The binder covers a surface of a DUF952 domain-containing protein from Actinomycetes where strands, helices and loops meet, mixing hydrophobic side chains with charged ones.

Target sequence: MLHLMPLAAWRAHSGAWIRPGSLATEGFIHCTSDEATLTAVANHFYRGHPGDFVVLVIDPEAVSAEIRYEAAAPAPPPGVASDVLFPHVYGPIENSAVVSAMYARRDLTGEFVGFEARPPLDETHHLADRAADSEME

The starting binder, a three-helix minibinder: QSIREFLTKNSKELRKVYKELQKVAESYEKKKKSVNIKEAQEILYELEELAAALRQLAREVKDDGDKRKKIEKLYELVEDLITYYFSFIPRNQQ

Predicted starting complex, target first:
């Protein structure tokens, strides 16, 4: 189960609980079941947002709040089929239910392009050469 | 001219960041007590600010394809470094 949130909010959270603003305003936390659906959500609602984001990987079996699988309202984001159900968490999420947090990568236009794991260290040794190439002009 | 100077300065700083990244990653993977996570966090914050600045700069130069390509090349490097650093910092300190 995946949850997209601002990186600043992830850093500012404290204690045992994660309480996104939608919990207060809508009564539940918005999640997705897969990365493709999450990417469509991110690009529909947050592409224009100036700040950075993280994706929380959440173990639904470690969440004590009720999880309901519900249709998007009023409509699914573009690129999401109308029969896709979204996990809605009707309460705060335990910090211990978060398996990992991944940096949400965006292009220059702000479009979300991936939530992949980090490259291995041995594959990054050329980064200094890439920086030098940027200086050539 | 200010765009060229911005790109040159930040490219030089990224060489230093690469070397520090290698030290932090090696220390973290070996679980050495001397790992300076605070320094890695400071580098991560600077890279995030740089990424935001490059996104803004790209909007300002949308009609200059050569400048946009240079901004994009530096931006992709910055995003690679952020992704890498983020993965090394413990979850409770990210």
């Amino acid at each position: 189960m995946l949850h997209l949130m601002p990186l600043a909010a992830w850093r500012a959270h404290s204690g045992a609980w994660i309480r996104p603003g939608s919990l207060a305003t809508e009564g539940f936390i918005h999640c997705t079941s897969d990365e493709a659906t999450l990417t469509a959500v991110a690009n529909h609602f947050y592409r224009g947002h100036p700040g950075d984001f993280v994706v929380l990987v959440i173990d639904p079996e470690a969440v004590s709040a009720e999880i309901r699988y519900e249709a998007a309202a009023p409509a699914p984001p573009p690129g999401v089929a109308s029969d896709v159900l979204f996990p809605h968490v009707y309460g705060p999420i335990e910090n211990s239910a978060v398996v990992s947090a991944m940096y949400a990568r965006r292009d220059l236009t702000g479009e979300f392009v991936g939530f992949e794991a980090r490259p291995p260290l041995d594959e990054t040794h050329h980064l200094a050469d890439r920086a030098a190439d940027s200086e050539m002009e | 001219q200010s765009i060229r100077e911005f790109l040159t300065k930040n490219s030089k700083e990224l060489r230093k960041v690469y070397k520090e990244l290698q030290k932090v990653a090696e220390s973290y993977e070996k679980k050495k007590k001397s790992v300076n996570i605070k320094e890695a966090q400071e580098i991560l914050y600077e890279l995030e600010e740089l990424a935001a600045a490059l996104r803004q700069l790209a909007r300002e130069v949308k009609d200059d394809g050569d400048k946009r390509k240079k901004i994009e090349k530096l931006y992709e490097l910055v995003e690679d470094l952020i992704t890498y650093y983020f993965s090394f910092i413990p979850r409770n300190q990210q």

All structures here are computed, and every gain, loss or neutral effect is likewise an estimate from computation. Each step makes mutations in the binder and is compared with the reference, the best design so far.

## Step 1: position 60

What does lysine in place of Glu60 do? Predicted affinity is essentially unchanged. Neither side chain at this second-helix position steadily touches the target, which may be why reversing the charge matters so little.

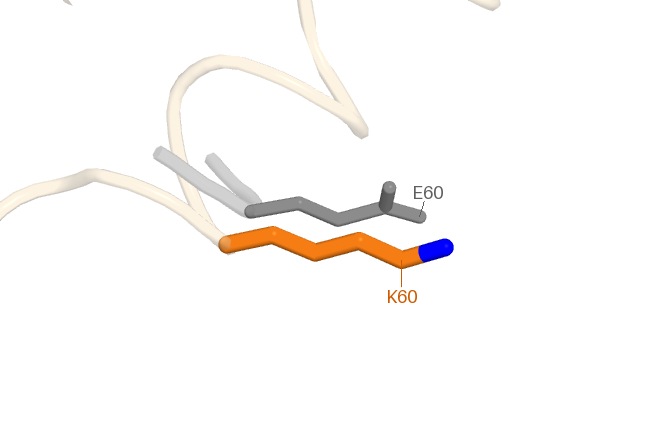
Lysine in place of Glu60, with the old side chain gray and the new one orange; target residues, blue in these close-ups, are too distant to appear. Dashes in these pictures mark polar contacts in a single prediction; only those that persist from model to model count as bonds in the text.

## Step 2: positions 48, 76, 79 and 86

How does the binder fare with glutamine in place of Glu48, proline in place of Glu76, aspartate in place of Glu79 and asparagine in place of Phe86? The predicted effect is strongly negative, and no reliable binding arrangement emerges. In the reference, Glu48 forms a salt bridge with target Arg11, and Phe86 lies against target Leu7, Val54 and Ala101 through Tyr103. Polar asparagine may suit that patch poorly, and proline can disrupt a helix, but the causes cannot be separated.

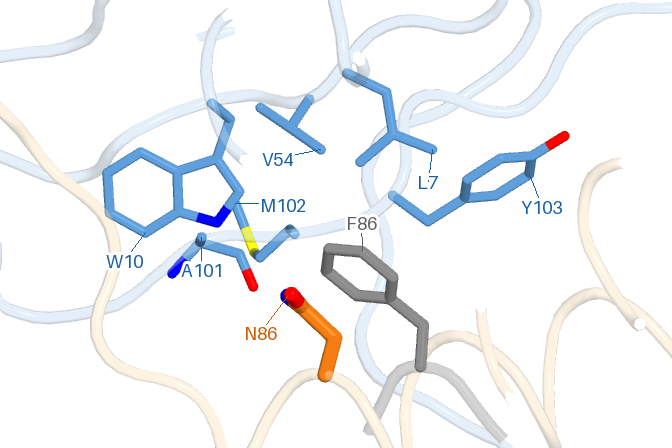
Asparagine in place of Phe86, overlaid on the earlier pose near target Leu7, Trp10, Val54 and Tyr103.

## Step 3: position 90

What follows from phenylalanine in place of Pro90? The mutation is predicted to stabilize the complex and is carried forward. Proline, late in the third helix, makes no lasting contact, whereas the ring reaches target Trp10, Val98, Ser100 and Ala101. The binder shifts, and its Arg91 lets go of target Trp10, Asn95 and Val98. Burying a large hydrophobic side chain probably outweighs that loss.

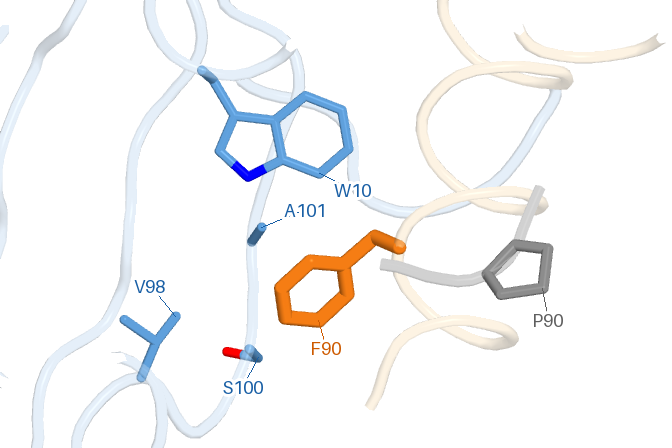
Phenylalanine in place of Pro90, with target Trp10, Val98, Ser100 and Ala101.

## Step 4: position 51

Does serine in place of Ala51 matter? The predicted effect is neutral, so the reference stands. Alanine only grazes target Asp52, while serine hydrogen-bonds to it. The new bond may merely replace those both groups would make with water.

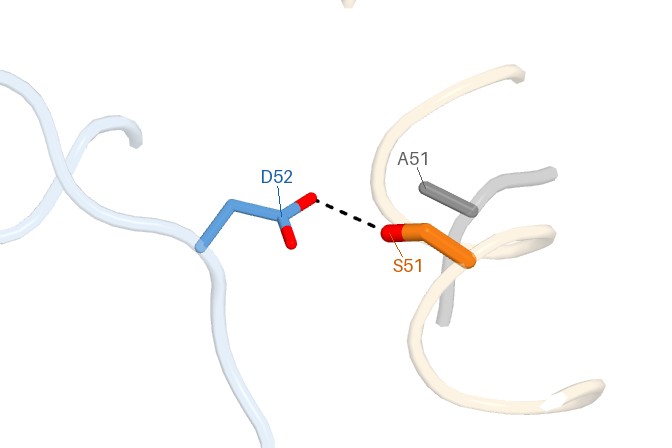
Serine in place of Ala51, with target Asp52.

## Step 5: position 32

What about arginine in place of Lys32? Predicted affinity holds steady, and lysine stays. This first-helix position goes from no regular contact to brushing target Leu121, apparently too little to count.

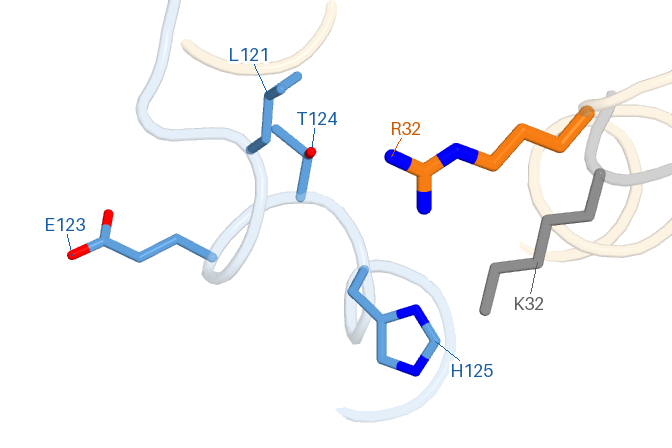
Arginine in place of Lys32, with target Leu121, Glu123, Thr124 and His125.

## Step 6: positions 28, 55, 70 and 72

What happens with phenylalanine in place of Tyr28, glutamate in place of Arg55, arginine in place of Lys70 and arginine in place of Glu72? Predicted affinity decreases sharply, and the binder cannot be placed with confidence. The reference's Arg55 pairs with target Asp52 and hydrogen-bonds to the backbone of target Pro50. Glutamate could repel that aspartate, though the other mutations also alter residues that touch the target.

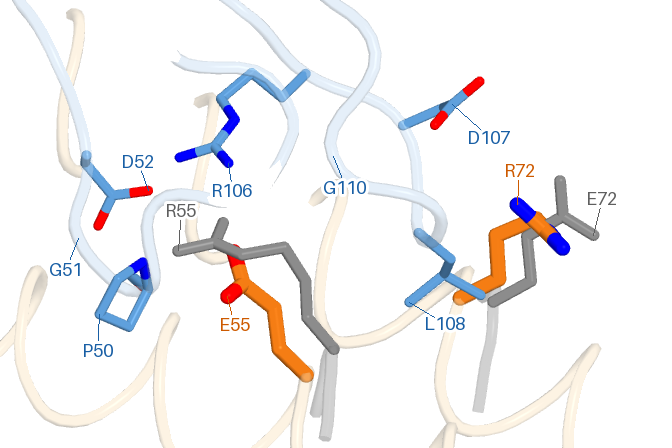
Glutamate in place of Arg55 and arginine in place of Glu72, overlaid on the earlier pose near target Pro50, Asp52 and Leu108.

## Step 7: positions 2, 28 and 29

Do asparagine in place of Ser2, tryptophan in place of Tyr28 and arginine in place of Glu29 change anything? The predicted effect is negligible, and none is kept. The larger ring still meets target Thr124 and trades target Leu127 for Ala128, seemingly an even exchange. Position 29 only skims the target, and position 2 stays clear.

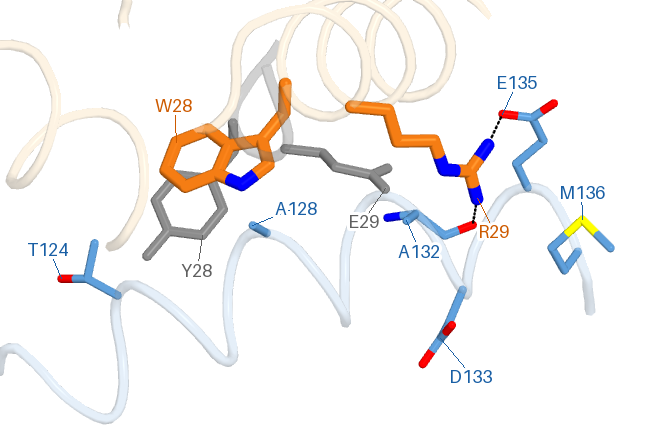
Tryptophan in place of Tyr28 and arginine in place of Glu29 near target Thr124, Ala128 and Ala132, with the old binder overlaid on the new pose.

## Step 8: positions 44, 48, 75 and 82

What comes of tyrosine in place of Leu44, serine in place of Glu48, threonine in place of Tyr75 and leucine in place of Ile82? They are predicted to destabilize the complex severely, leaving no dependable pose. In the reference, Leu44 and Glu48 rest on target Leu7, Tyr75 on target Arg106 through Leu108, and Ile82 on target Tyr103. With packing altered across so wide an area, no single mutation can be blamed.

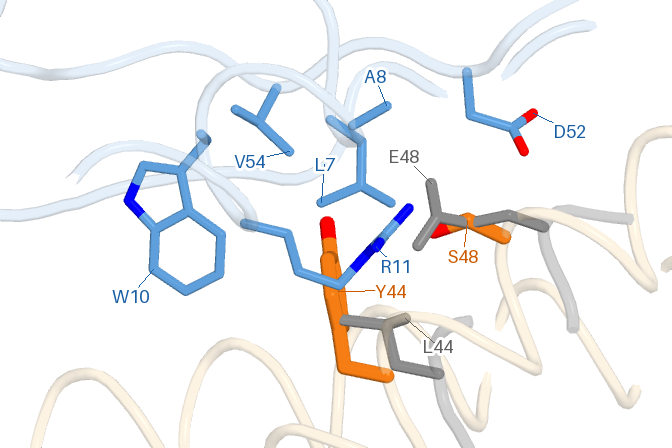
Tyrosine in place of Leu44 and serine in place of Glu48, overlaid on the earlier pose near target Leu7, Arg11 and Asp52.

## Step 9: positions 3, 48 and 81

How do valine in place of Ile3, leucine in place of Glu48 and tyrosine in place of Leu81 compare? Predicted affinity is about the same, and the reference remains. Leu48 keeps contact with target Leu7 but cannot pair with target Arg11. The binder shifts, its residue 81 moving from target Leu127 to Pro120 and its Arg15 pairing with target Glu135. The lost salt bridge thus seems dispensable when other contacts can compensate.

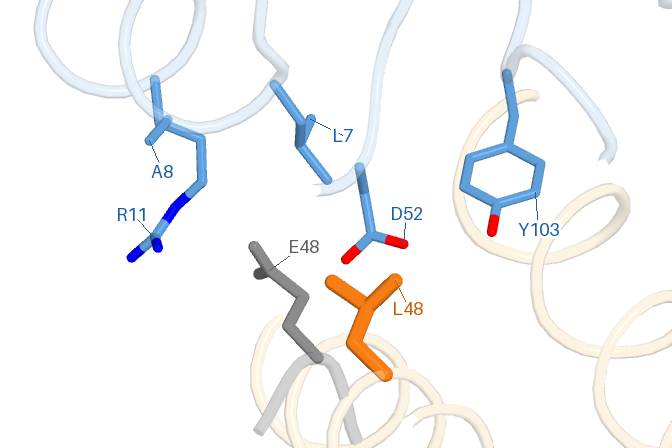
Leucine in place of Glu48, with target Leu7, Arg11 and Asp52.

## Step 10: positions 75, 79, 82 and 84

What results from histidine in place of Tyr75, leucine in place of Glu79, serine in place of Ile82 and isoleucine in place of Tyr84? The predicted effect is neutral, so the set is dropped. His75 and Leu79 lose the original residues' hydrogen bonds to the backbone of target Arg106, while Ser82 still touches target Tyr103. New contacts, including a salt bridge from binder Glu29 to target Arg118, may balance the losses.

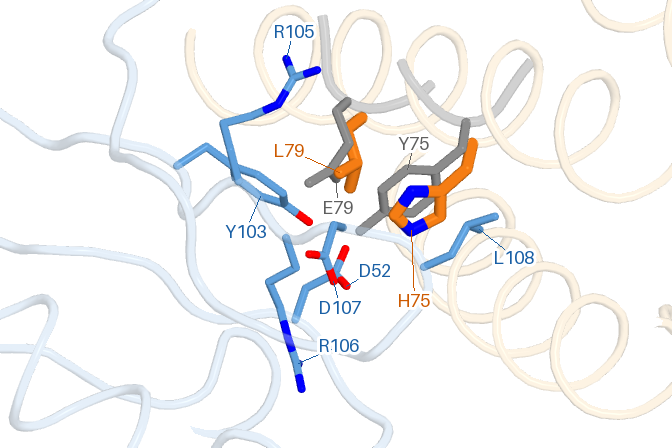
Leucine in place of Glu79 and histidine in place of Tyr75, with target Tyr103 and Arg105 through Leu108.

## Step 11: positions 48, 72 and 76

What do arginine in place of Glu48, isoleucine in place of Glu72 and lysine in place of Glu76 do? Their predicted effect is heavily negative, and the binder's placement becomes uncertain. The reference's Glu48 and Glu76 pair with target Arg11 and Arg105, respectively. Positive charges facing those arginines plausibly turn attraction into repulsion, although neither reversal is tested alone.

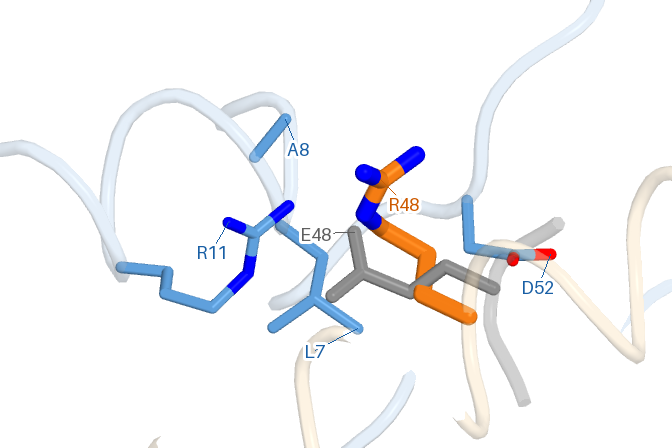
Arginine in place of Glu48, overlaid on the earlier pose near target Leu7, Arg11 and Asp52.

## Step 12: positions 45, 82, 86 and 87

What about histidine in place of Tyr45, valine in place of Ile82, glutamate in place of Phe86 and alanine in place of Ser87? Predicted affinity decreases steeply. His45 and Glu86 gain hydrogen bonds to target Arg11 and Trp10, but position 86 loses its packing against target Leu7 and Ala101 through Tyr103. Ala87 gives up a bond to the backbone of target Ala117. A charge on the hydrophobic patch is a likely cause, unproven in this group.

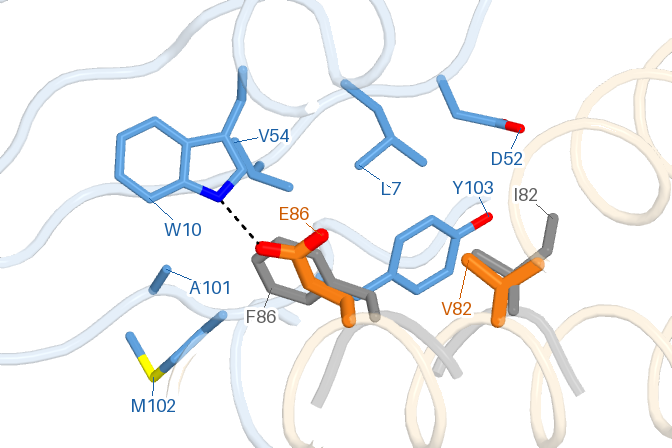
Glutamate in place of Phe86 and valine in place of Ile82, with target Trp10, Val54 and Tyr103.

## Step 13: position 86

What does aspartate in place of Phe86 do on its own? It is predicted to destabilize the complex greatly. The ring's broad packing dwindles to glancing contact with target Leu7, Val54 and Tyr103. This mutation isolates the position and suggests that the patch needs hydrophobic bulk, consistent with the asparagine and glutamate variants.

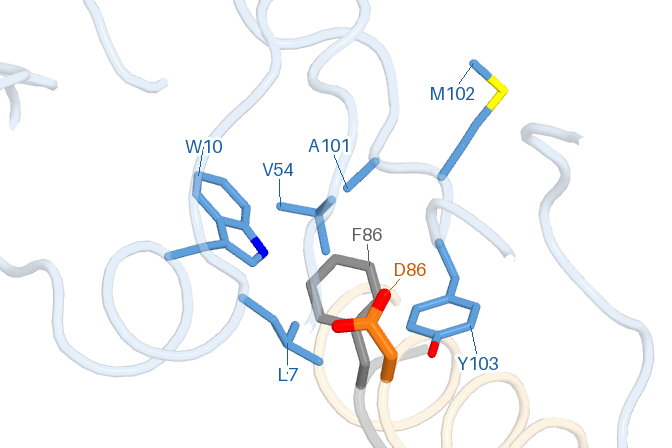
Aspartate in place of Phe86, with target Leu7, Trp10, Val54 and Ala101 through Tyr103.

## Step 14: positions 41, 75 and 82

How does the design respond to lysine in place of Gln41, histidine in place of Tyr75 and serine in place of Ile82? Predicted affinity increases, making this the reference. Lys41, like glutamine, scarcely reaches target Arg11. His75 keeps packing against target Asp107 and Leu108 without tyrosine's hydrogen bonds, and Ser82 stays on target Tyr103. Smaller side chains may let the helices settle, since binder Glu48 gains a hydrogen bond to target Asp52, and binder Glu79 and Thr83 bond to target Arg105. Yet His75 and Ser82 also appear in the neutral step 10, so credit remains unassigned.

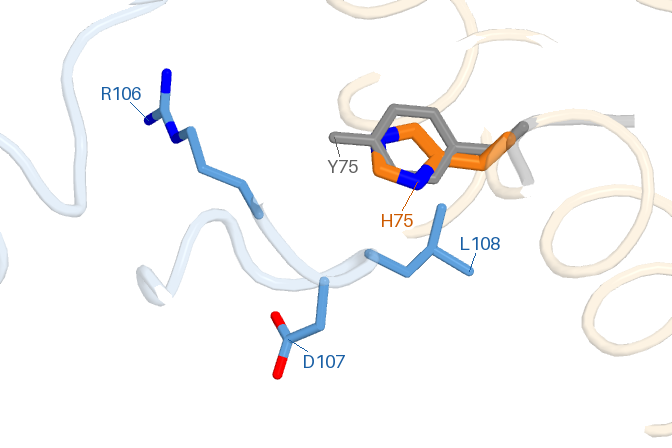
Histidine in place of Tyr75, with target Arg106, Asp107 and Leu108.

## Step 15: position 45

Does glutamate in place of Tyr45 make a difference? Predicted affinity hardly moves, and tyrosine remains. Both side chains lie against target Arg11, and glutamate forms no salt bridge despite its opposite charge.

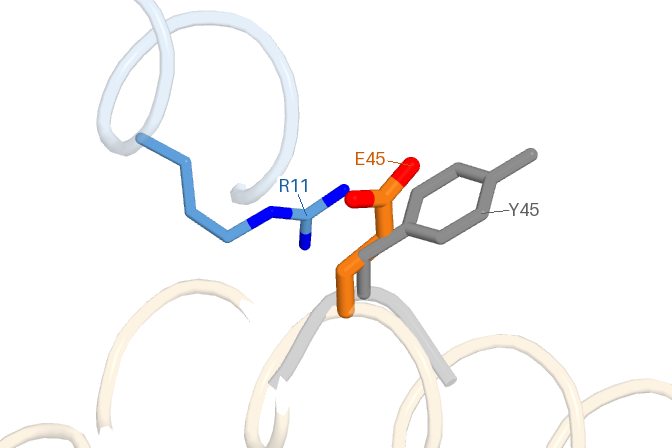
Glutamate in place of Tyr45, with target Arg11.

## Step 16: positions 18, 55, 86 and 90

What happens with leucine in place of each of Tyr18, Arg55 and Phe86, plus aspartate in place of Phe90? The predicted effect is large and negative. Leu18 loses touch with the target, and Leu55 forfeits the salt bridge to target Asp52. Leu86 retains most of the ring's contacts, but Asp90 leaves target Trp10 and Val98. Lost hydrophobic cover and lost charge pairing may both contribute.

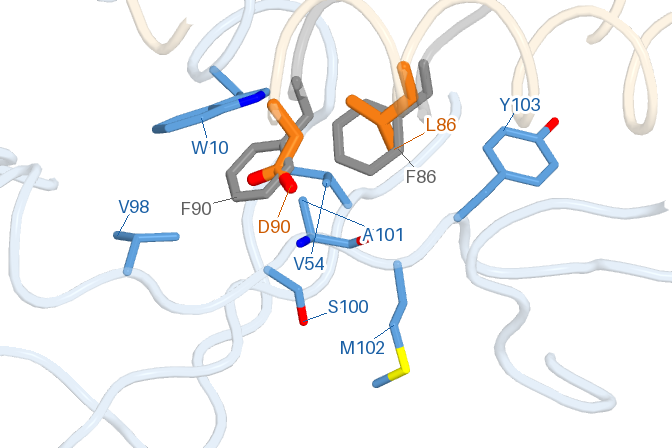
Leucine in place of Phe86 and aspartate in place of Phe90, with target Trp10, Val54, Val98 and Ala101.

## Step 17: position 32

What does arginine in place of Lys32 do in the current reference? The predicted effect is again neutral, and it is not kept. Where lysine has no stable contact, arginine merely brushes target Glu123 and Thr124.

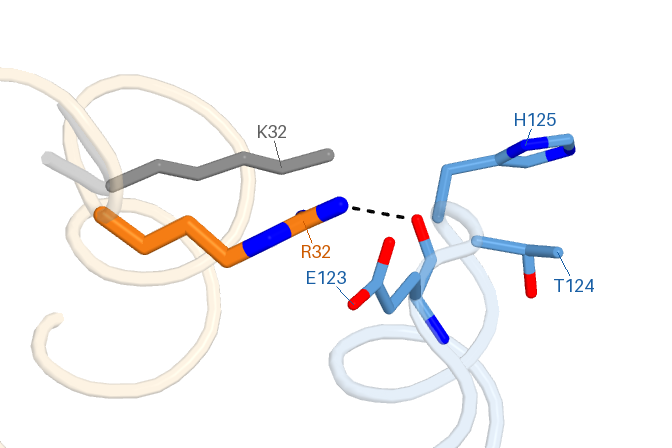
Arginine in place of Lys32, with target Glu123, Thr124 and His125.

## Step 18: positions 32, 45, 67 and 87

What comes of arginine in place of Lys32, glutamate in place of Tyr45, phenylalanine in place of Lys67 and leucine in place of Ser87? The predicted effect is positive, and all are carried forward. Leu87 exchanges serine's hydrogen bond to the backbone of target Ala117 for packing along target Ala117, Arg118 and Pro119. Arg32 and Glu45 are each neutral alone, and Phe67 has no steady target contact. Leucine's added nonpolar contact is therefore the likeliest explanation, though it is not isolated.

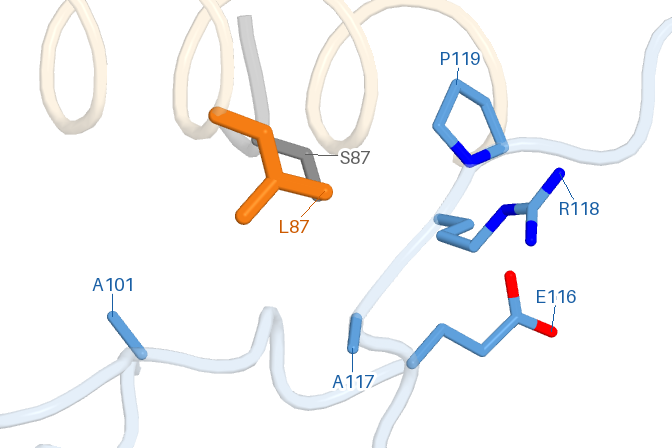
Leucine in place of Ser87, with target Ala101 and Glu116 through Pro119.

## Step 19: positions 48, 75 and 89

How do tyrosine in place of Glu48, phenylalanine in place of His75 and valine in place of Ile89 fare? Predicted affinity decreases, so the reference stands. Tyr48 gives up the salt bridge with target Arg11 and bonds to the backbone of target Pro50, while binder Arg55 loses its links to target Pro50 and Asp52. The ring may be displacing that arginine. Phe75 packs much as histidine does, but the shorter Val89 leaves target Trp10, another possible cost.

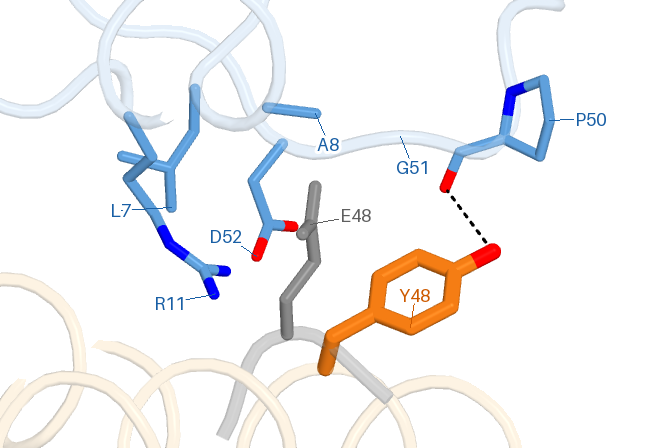
Tyrosine in place of Glu48, with target Arg11, Pro50, Gly51 and Asp52.

## What the target wants

The best design overall comes from step 18, with a confidently modelled interface and far higher predicted affinity than the start.

Its sequence: QSIREFLTKNSKELRKVYKELQKVAESYEKKRKSVNIKEAKEILEELEELAAALRQLAREVKDDGDFRKKIEKLHELVEDLSTYYFLFIFRNQQ

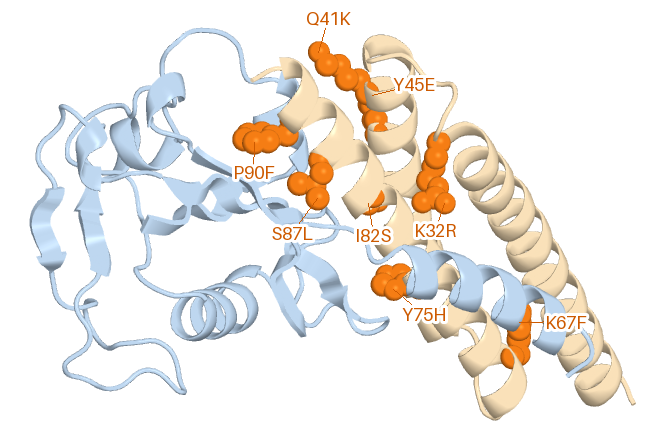
The final complex, with the target pale blue, the binder pale orange and side chains that differ from the start as orange spheres.

The predictions favor large hydrophobic side chains late in the binder's third helix. Phe86 covers target Trp10, Val54 and Ala101 through Tyr103, and Phe90 extends that cover to target Val98 and Ser100; these have the clearest support from single mutations. Leu87 against target Ala117 through Pro119, and Ile89 against target Trp10, fit the pattern on less direct evidence.

Around this patch, the predictions favor complementary charges: binder Arg55 with target Asp52, binder Asp80 with target Arg105 and, less strictly, binder Glu48 with target Arg11. Binder positions 75 and 82 accept smaller, polar residues, while the single mutations at 32, 45, 51 and 60 matter little. The models argue against small polar or acidic residues at 86 and, from grouped mutations only, against acid at 90 and charge reversals at 48, 55 and 76.